The target is the PTS system lactose/cellobiose-specific IIB subunit from Olsenella profusa.

Target sequence: MRKVYLFCSAGMSTSMLAQRMQAVADEHEIPVRVDAFSVKQVDDICASDHPDVMLIGPQARFMYDSIHERHPDIPCAVIDQDDYGSLNGDRVLRQAIYLLKHEKQEGRA

Starting binder: DNYLRELRKIKEKIKEVISKHYKGVELEIVKVGEEDDEIYYKIPVRFKDNGEWVDLSFTFYKRKGGEWKLFEIDADNPEKYFPLVEEILEKLQ

All structures and binding changes here are computed predictions, not lab measurements.

## Candidate 1: F71S and F82S

Q: The binder's Phe71 rests against target Gln59 and Gln81, while its Phe82 covers target Met12, Ser15, Met16 and Gln19. Would F71S with F82S likely compromise the binder's hold?

A: Yes, likely by a lot, so the starting design remains the current lead. Both serines only graze the target. Binder Glu72 gains contact with target Tyr84, but that apparently cannot replace the broad packing surface of the rings.

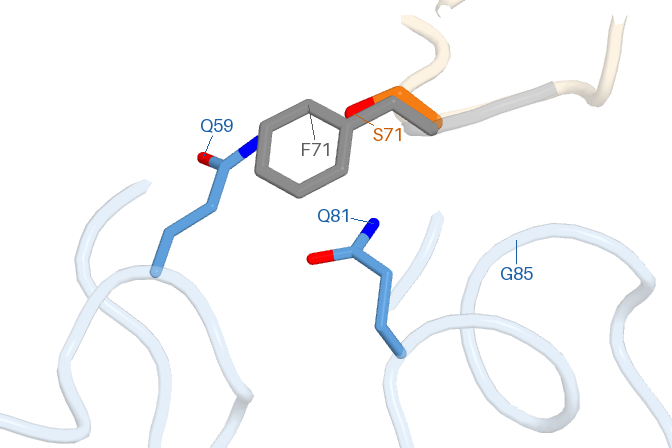
F71S near target Gln59, Gln81 and Gly85, with the old side chain gray, the new one orange and target residues blue. The close-ups each come from a single predicted structure, whose polar contacts are dashed; the text counts only contacts that most of the models share.

## Candidate 2: Y61F and E86D

Q: Binder Tyr61 leans on target Gln81 and hydrogen-bonds to target Asp82. Binder Glu86 lies against target Met16 and salt-bridges target Arg20. Quick check on Y61F plus E86D: gain, loss, or wash?

A: A large predicted loss. Phe61 keeps the packing without the hydrogen bond, and the shorter Asp86 keeps its bridge but leaves Met16. Binder Tyr40 and Arg63 also lose polar contacts, so the damage may be spread across both patches.

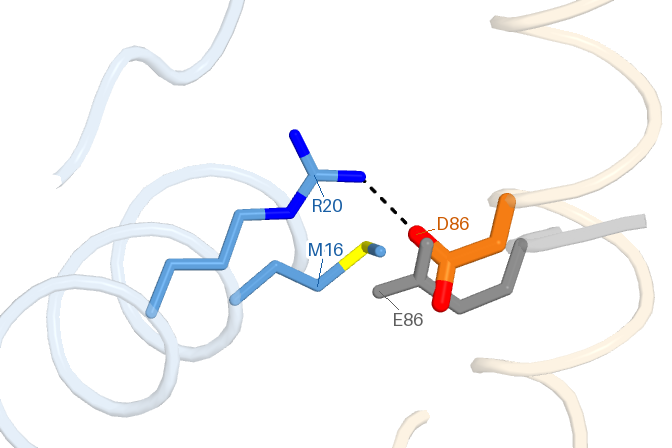
E86D beside target Met16 and Arg20.

## Candidate 3: R63E and I73F

Q: Binder Arg63 salt-bridges target Asp82. Binder Ile73 touches target Met12, and its backbone hydrogen-bonds to target Ser13. Do R63E and I73F push affinity up or down?

A: Far down, by prediction, and no reliable bound arrangement emerges. The glutamate may repel Asp82, or the rigid ring may crowd the backbone pairing.

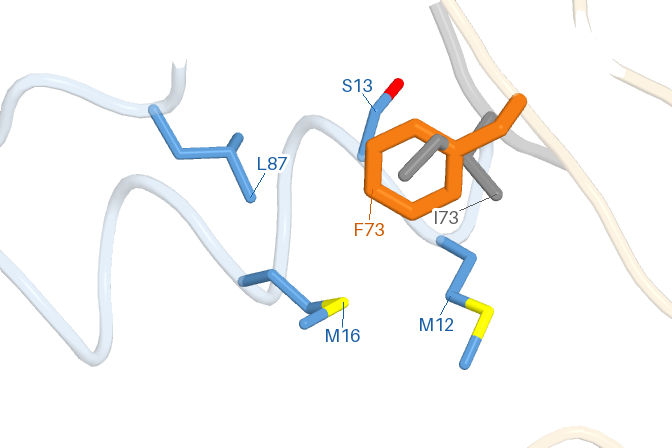
I73F among target Met12, Ser13, Met16 and Leu87.

## Candidate 4: E72A and A75T

Q: On the binder's fourth strand, Glu72 contacts target Ala10 and hydrogen-bonds to target Gln59, while Ala75 meets target Met12. Would you keep the E72A, A75T variant or drop it?

A: Drop it; predicted binding suffers badly. Thr75 still meets Met12, but Ala72 only skims the surface. The missing hydrogen bond is a plausible cause, as is the branched threonine's extra bulk.

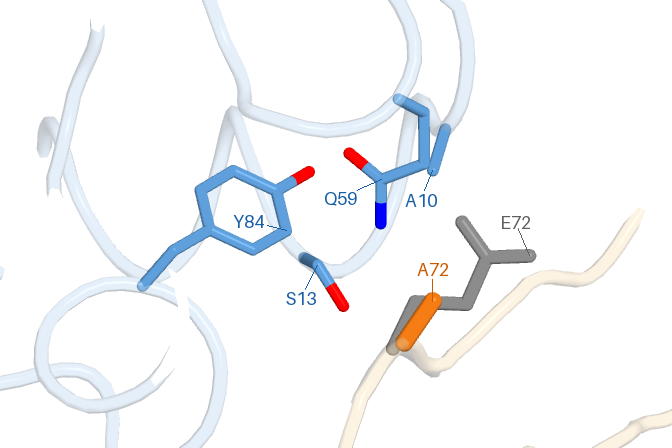
E72A with target Ala10, Ser13, Gln59 and Tyr84.

## Candidate 5: K23P and Y61F

Q: Binder Lys23 sits in a loop without lasting target contact, and Tyr61 engages target Gln81 and Asp82. Which bin fits K23P with Y61F: stronger binder, weaker binder, or no change?

A: A much weaker binder is predicted, with no dependable placement on the target. Proline could distort the loop by restricting its backbone, though there are no contacts to confirm this.

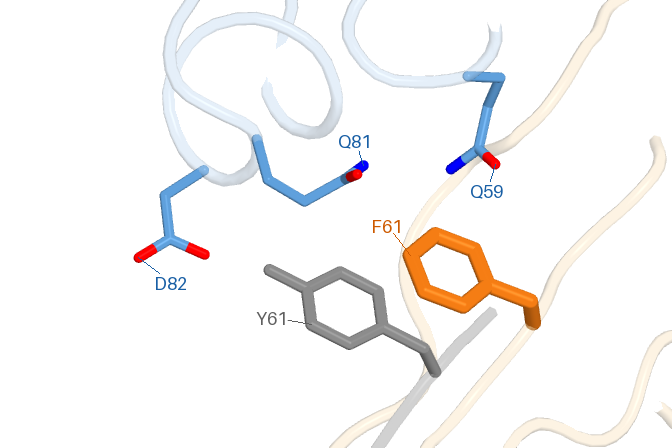
Y61F near target Gln59, Gln81 and Asp82.

## Candidate 6: D1N and I73M

Q: Binder Asp1 has no stable target partner, whereas Ile73 touches target Met12 and pairs with the backbone of target Ser13. Is binding impaired by D1N and I73M?

A: Not at all; predicted binding is enhanced, and this becomes the current lead. Met73 keeps those contacts and reaches target Leu87, while binder Asp74 gains a hydrogen bond to the backbone of target Gly11. Asn1 stays unengaged, so a better fit by flexible methionine is the likelier explanation, although neither mutation is tested alone.

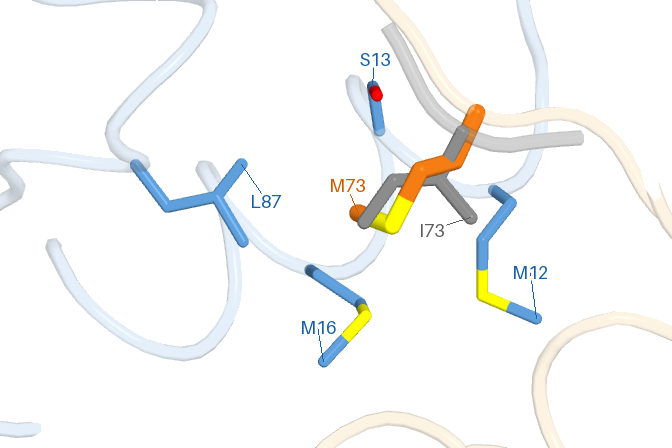
I73M among target Met12, Ser13, Met16 and Leu87.

## Candidate 7: V45S and Y61F

Q: Val45, on the binder's second strand, makes no regular target contact, while Tyr61 meets target Gln81 and Asp82. Would V45S with Y61F likely loosen the hold?

A: Unlikely; the predicted hold stays about the same, and the current lead stands. Ser45 remains uninvolved and Phe61 only brushes the tyrosine's partners. New hydrogen bonds from the backbone of binder Phe71 to target Gln59 and Gln81 may compensate.

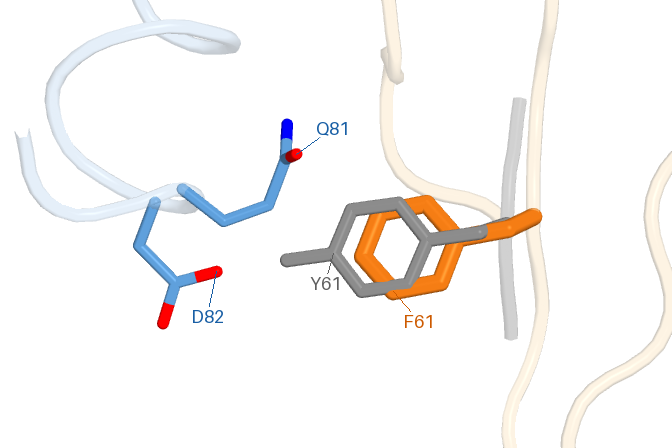
Y61F beside target Gln81 and Asp82.

## Candidate 8: Y40P and K69I

Q: Binder Tyr40 hydrogen-bonds to target Gln81, and binder Lys69 salt-bridges target Asp82. Y40P plus K69I: gain, loss, or wash?

A: A heavy computed loss. Both interactions vanish, along with the bond from binder Glu72 to target Gln59. Isoleucine cannot pair with a charge, and proline, lacking a backbone NH, may unsettle the second strand.

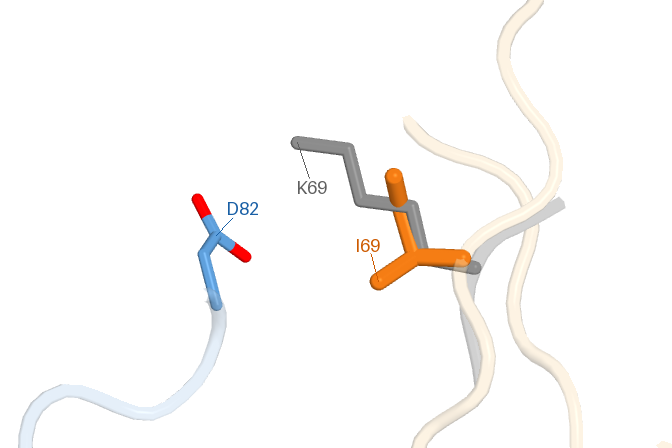
K69I beside target Asp82.

## Candidate 9: E38R and L56M

Q: Binder Glu38 and Leu56 lightly touch target Gln81 and Met12, respectively. Which way do E38R and L56M move affinity?

A: Neither direction, the prediction suggests, so neither is carried forward. Arg38 and Met56 find no lasting partners, and the faint original contacts probably contribute little.

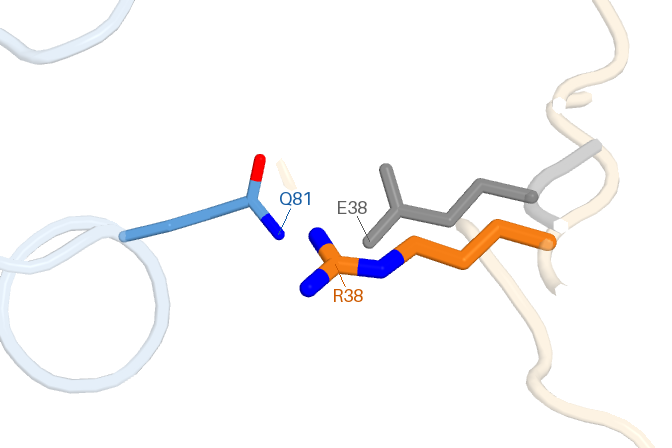
E38R near target Gln81.

## Candidate 10: E38Q and Y40F

Q: Binder Glu38 grazes target Gln81, while its strand neighbour Tyr40 hydrogen-bonds to that residue. Would you keep or drop E38Q with Y40F?

A: Keep it; predicted binding improves, and both mutations join the current lead. Gln38 takes over the hydrogen bond, leaving Phe40 in light contact. A neutral amide may suit a patch next to the acidic target Asp82, but the gain belongs to the pair.

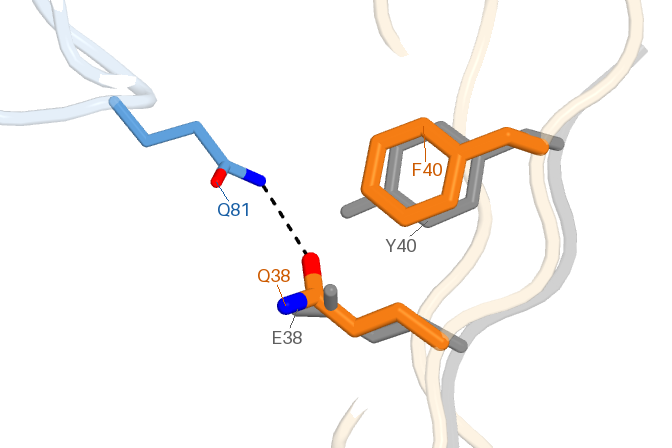
E38Q and Y40F around target Gln81.

## Candidate 11: A75I and L89A

Q: Binder Ala75 nestles against target Met12, and Leu89, on the binder's second helix, skims target Met16, Arg20 and Leu87. Where do A75I and L89A belong: stronger, weaker, or no change?

A: Much weaker, as modelled. Ile75 still meets Met12, and Ala89 brushes only Leu87. Binder Met73 shifts from Met12 to Met16, while binder Asp74 loses target Ala10 and Gly11. This suggests that bulk at 75 displaces its neighbours, though trimming Leu89 could also matter.

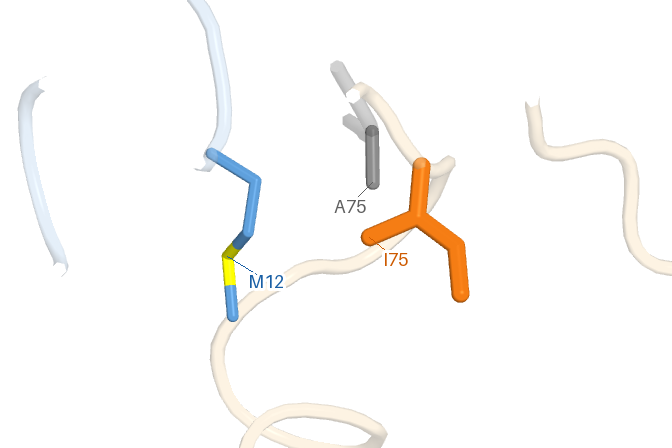
A75I against target Met12.

## Candidate 12: Y61F and D74A

Q: Binder Tyr61 engages target Gln81 and Asp82. Binder Asp74 touches target Ala10 and bonds to the backbone of target Gly11. Do Y61F and D74A impair binding?

A: No, predicted binding is roughly preserved, and the current lead stays. Phe61 still rests on Gln81, while Ala74 just reaches target Gly11 and Met12. Both side-chain hydrogen bonds appear dispensable here.

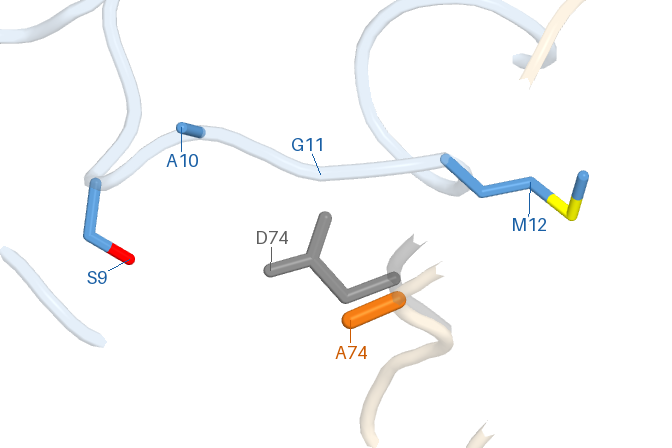
D74A with target Ser9, Ala10, Gly11 and Met12.

## Candidate 13: R63Y and D74W

Q: Binder Arg63 pairs with target Asp82, and binder Asp74 with target Ala10 and Gly11. Would R63Y and D74W likely compromise the hold?

A: Yes, the hold is expected to weaken. Tyr63 has no consistent contact, and Trp74, for all its size, only grazes target Ala10, Gly11 and Met12. Since candidate 12 tolerates losing Asp74, the broken salt bridge or tryptophan's bulk seems the likelier cause.

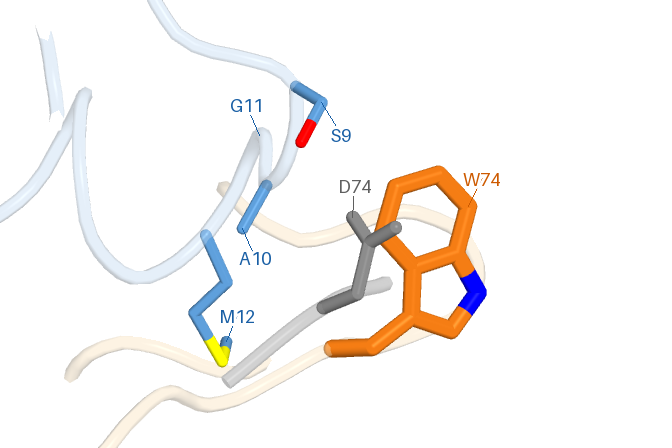
D74W with target Ser9, Ala10, Gly11 and Met12.

## Candidate 14: V45S and Y61F

Q: Binder Val45 still lacks a target partner, and Tyr61 still contacts target Gln81 and Asp82. With Gln38 and Phe40 now in place, is V45S plus Y61F a gain, loss, or wash?

A: A predicted gain, making this the current lead. Ser45 stays off the interface, and Phe61 keeps Gln81 while giving up the bond to Asp82. These contacts don't explain the improvement. The same pair is neutral in candidate 7, so its effect may depend on the surrounding sequence.

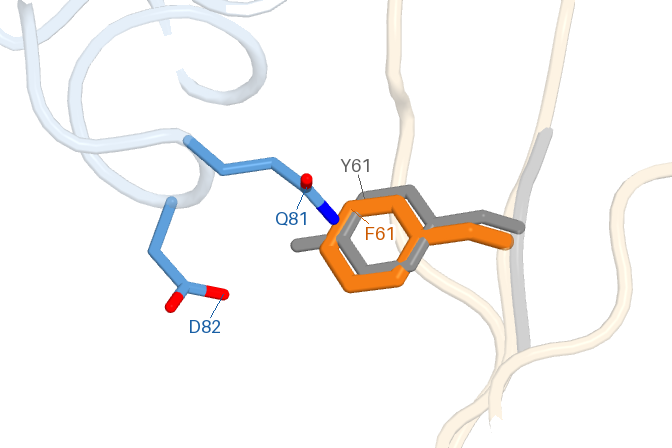
Y61F next to target Gln81 and Asp82.

## Candidate 15: R63Y and E86K

Q: Binder Arg63 bridges to target Asp82, while binder Glu86 bridges to target Arg20 and lies along target Met16. Do R63Y and E86K send affinity up or down?

A: Down, by prediction. Tyr63 makes only glancing contact, while Lys86 keeps Met16 and hydrogen-bonds to target Gln19. Both bridges disappear, as does one between binder Glu35 and target Arg61, so poorer charge pairing is the probable reason.

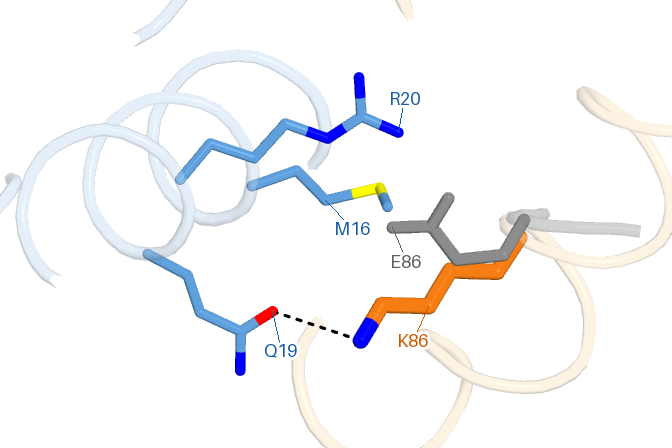
E86K among target Met16, Gln19 and Arg20.

## Candidate 16: F61W and E72D

Q: Binder Phe61 sits against target Gln81, and binder Glu72 touches target Ala10 while bonding to target Gln59. How would you sort F61W with E72D: stronger, weaker, or unchanged?

A: Far weaker in the prediction. Trp61 keeps Gln81, and Asp72 bonds to target Ser13 and Gln59 but leaves Ala10. Binder Arg63 loses its salt bridge and binder Asp74 its contacts. The shorter acid or larger ring may pull the sheet out of position.

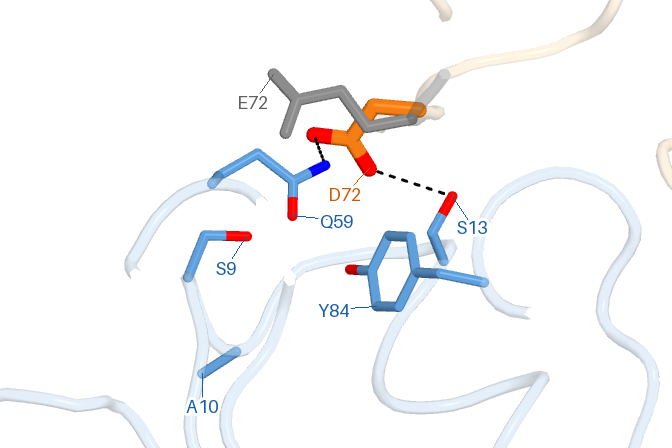
E72D with target Ser9, Ala10, Ser13, Gln59 and Tyr84.

## Candidate 17: F40Q and F71Y

Q: Binder Phe40 brushes target Gln81, and binder Phe71 lies across target Gln59 and Gln81. Is the F40Q, F71Y variant one to keep or drop?

A: Drop it; modelled binding suffers. Gln40 loses touch with the target, although Tyr71 retains the ring's contacts and adds target Pro58. The contacts offer no clear cause, but a ring at 40 might help support the binder's sheet.

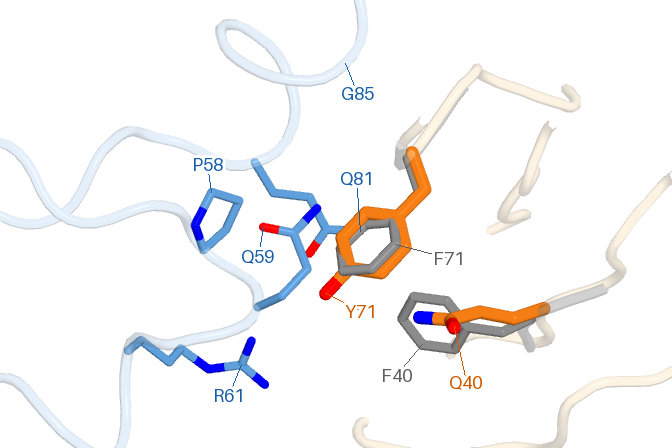
F71Y and F40Q with target Pro58, Gln59, Arg61, Gln81 and Gly85.

## Candidate 18: D74Y and A75L

Q: Binder Asp74 contacts target Ala10 and Gly11, and binder Ala75 adjoins target Met12. Is binding impaired by D74Y with A75L?

A: Yes, severe impairment is predicted, and the binder finds no convincing position. Two larger side chains probably cannot fit where this strand runs close to the target.

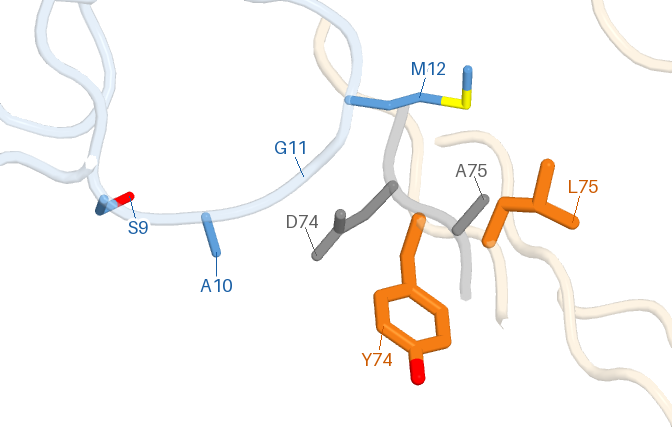
D74Y and A75L beside target Ser9, Ala10, Gly11 and Met12.

## Candidate 19: F71Y and V85A

Q: Binder Phe71 covers target Gln59 and Gln81, and binder Val85 contacts target Met12 and Met16. Would F71Y and V85A likely weaken the hold?

A: Unlikely; the computed hold is about the same, so the current lead stays. Both replacements keep those partners. Binder Pro78 loses target Gly11, but binder Leu56 and Met73 settle against Met12 and Met16, respectively, perhaps offsetting the smaller alanine. Tyrosine's tolerance here also points toward F40Q as the problem in candidate 17.

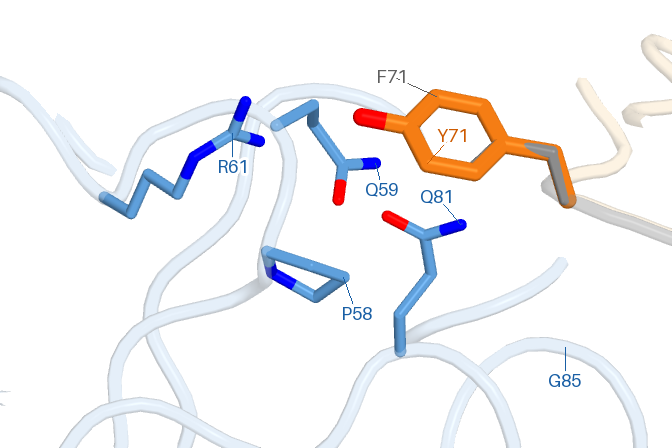
F71Y with target Pro58, Gln59, Arg61, Gln81 and Gly85.

## What the target wants

The best design is candidate 14, which carries D1N, E38Q, Y40F, V45S, Y61F and I73M. It is predicted to bind far better than the start, with a confidently modelled interface.

Final sequence: NNYLRELRKIKEKIKEVISKHYKGVELEIVKVGEEDDQIFYKIPSRFKDNGEWVDLSFTFFKRKGGEWKLFEMDADNPEKYFPLVEEILEKLQ

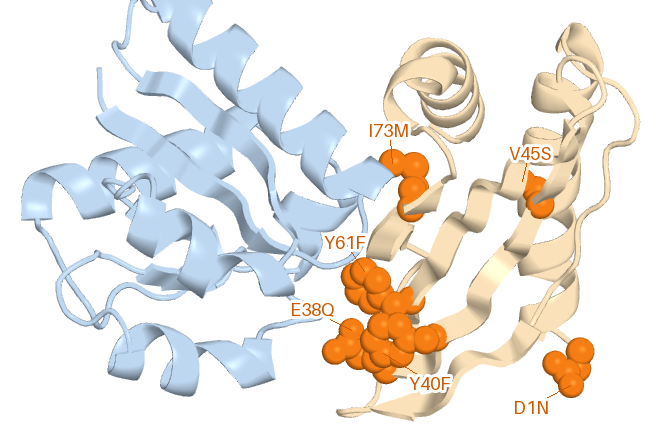
The final complex, with the target pale blue, the binder pale orange and side chains that differ from the start as orange spheres.

The predictions favor a binder whose fourth strand fits closely against the target. That means an aromatic ring at 71 over target Gln59 and Gln81, glutamate at 72 reaching target Ala10 and Gln59, and flexible methionine at 73, its backbone paired with target Ser13. Small residues suit the next positions: aspartate or alanine at 74, and alanine at 75. On the binder's second helix, Pro78, Phe82 and Val85 give nonpolar cover to the patch around target Met12 and Met16.

Around that center, the predictions favor complementary charges: binder Arg63 and Lys69 for target Asp82, and binder Glu86 for target Arg20. Binder Glu35 and Asp36 also pair with target Arg61, though neither is varied. Near target Gln81, the preferred combination is glutamine at 38 with phenylalanines at 40 and 61.

Because mutations come in pairs, individual blame is uncertain. Still, the predictions argue against adding bulk at 74 or 75, shortening the glutamates at 72 or 86, stripping the rings from 71 and 82, removing the salt-bridging charges, and placing proline at 23 or 40.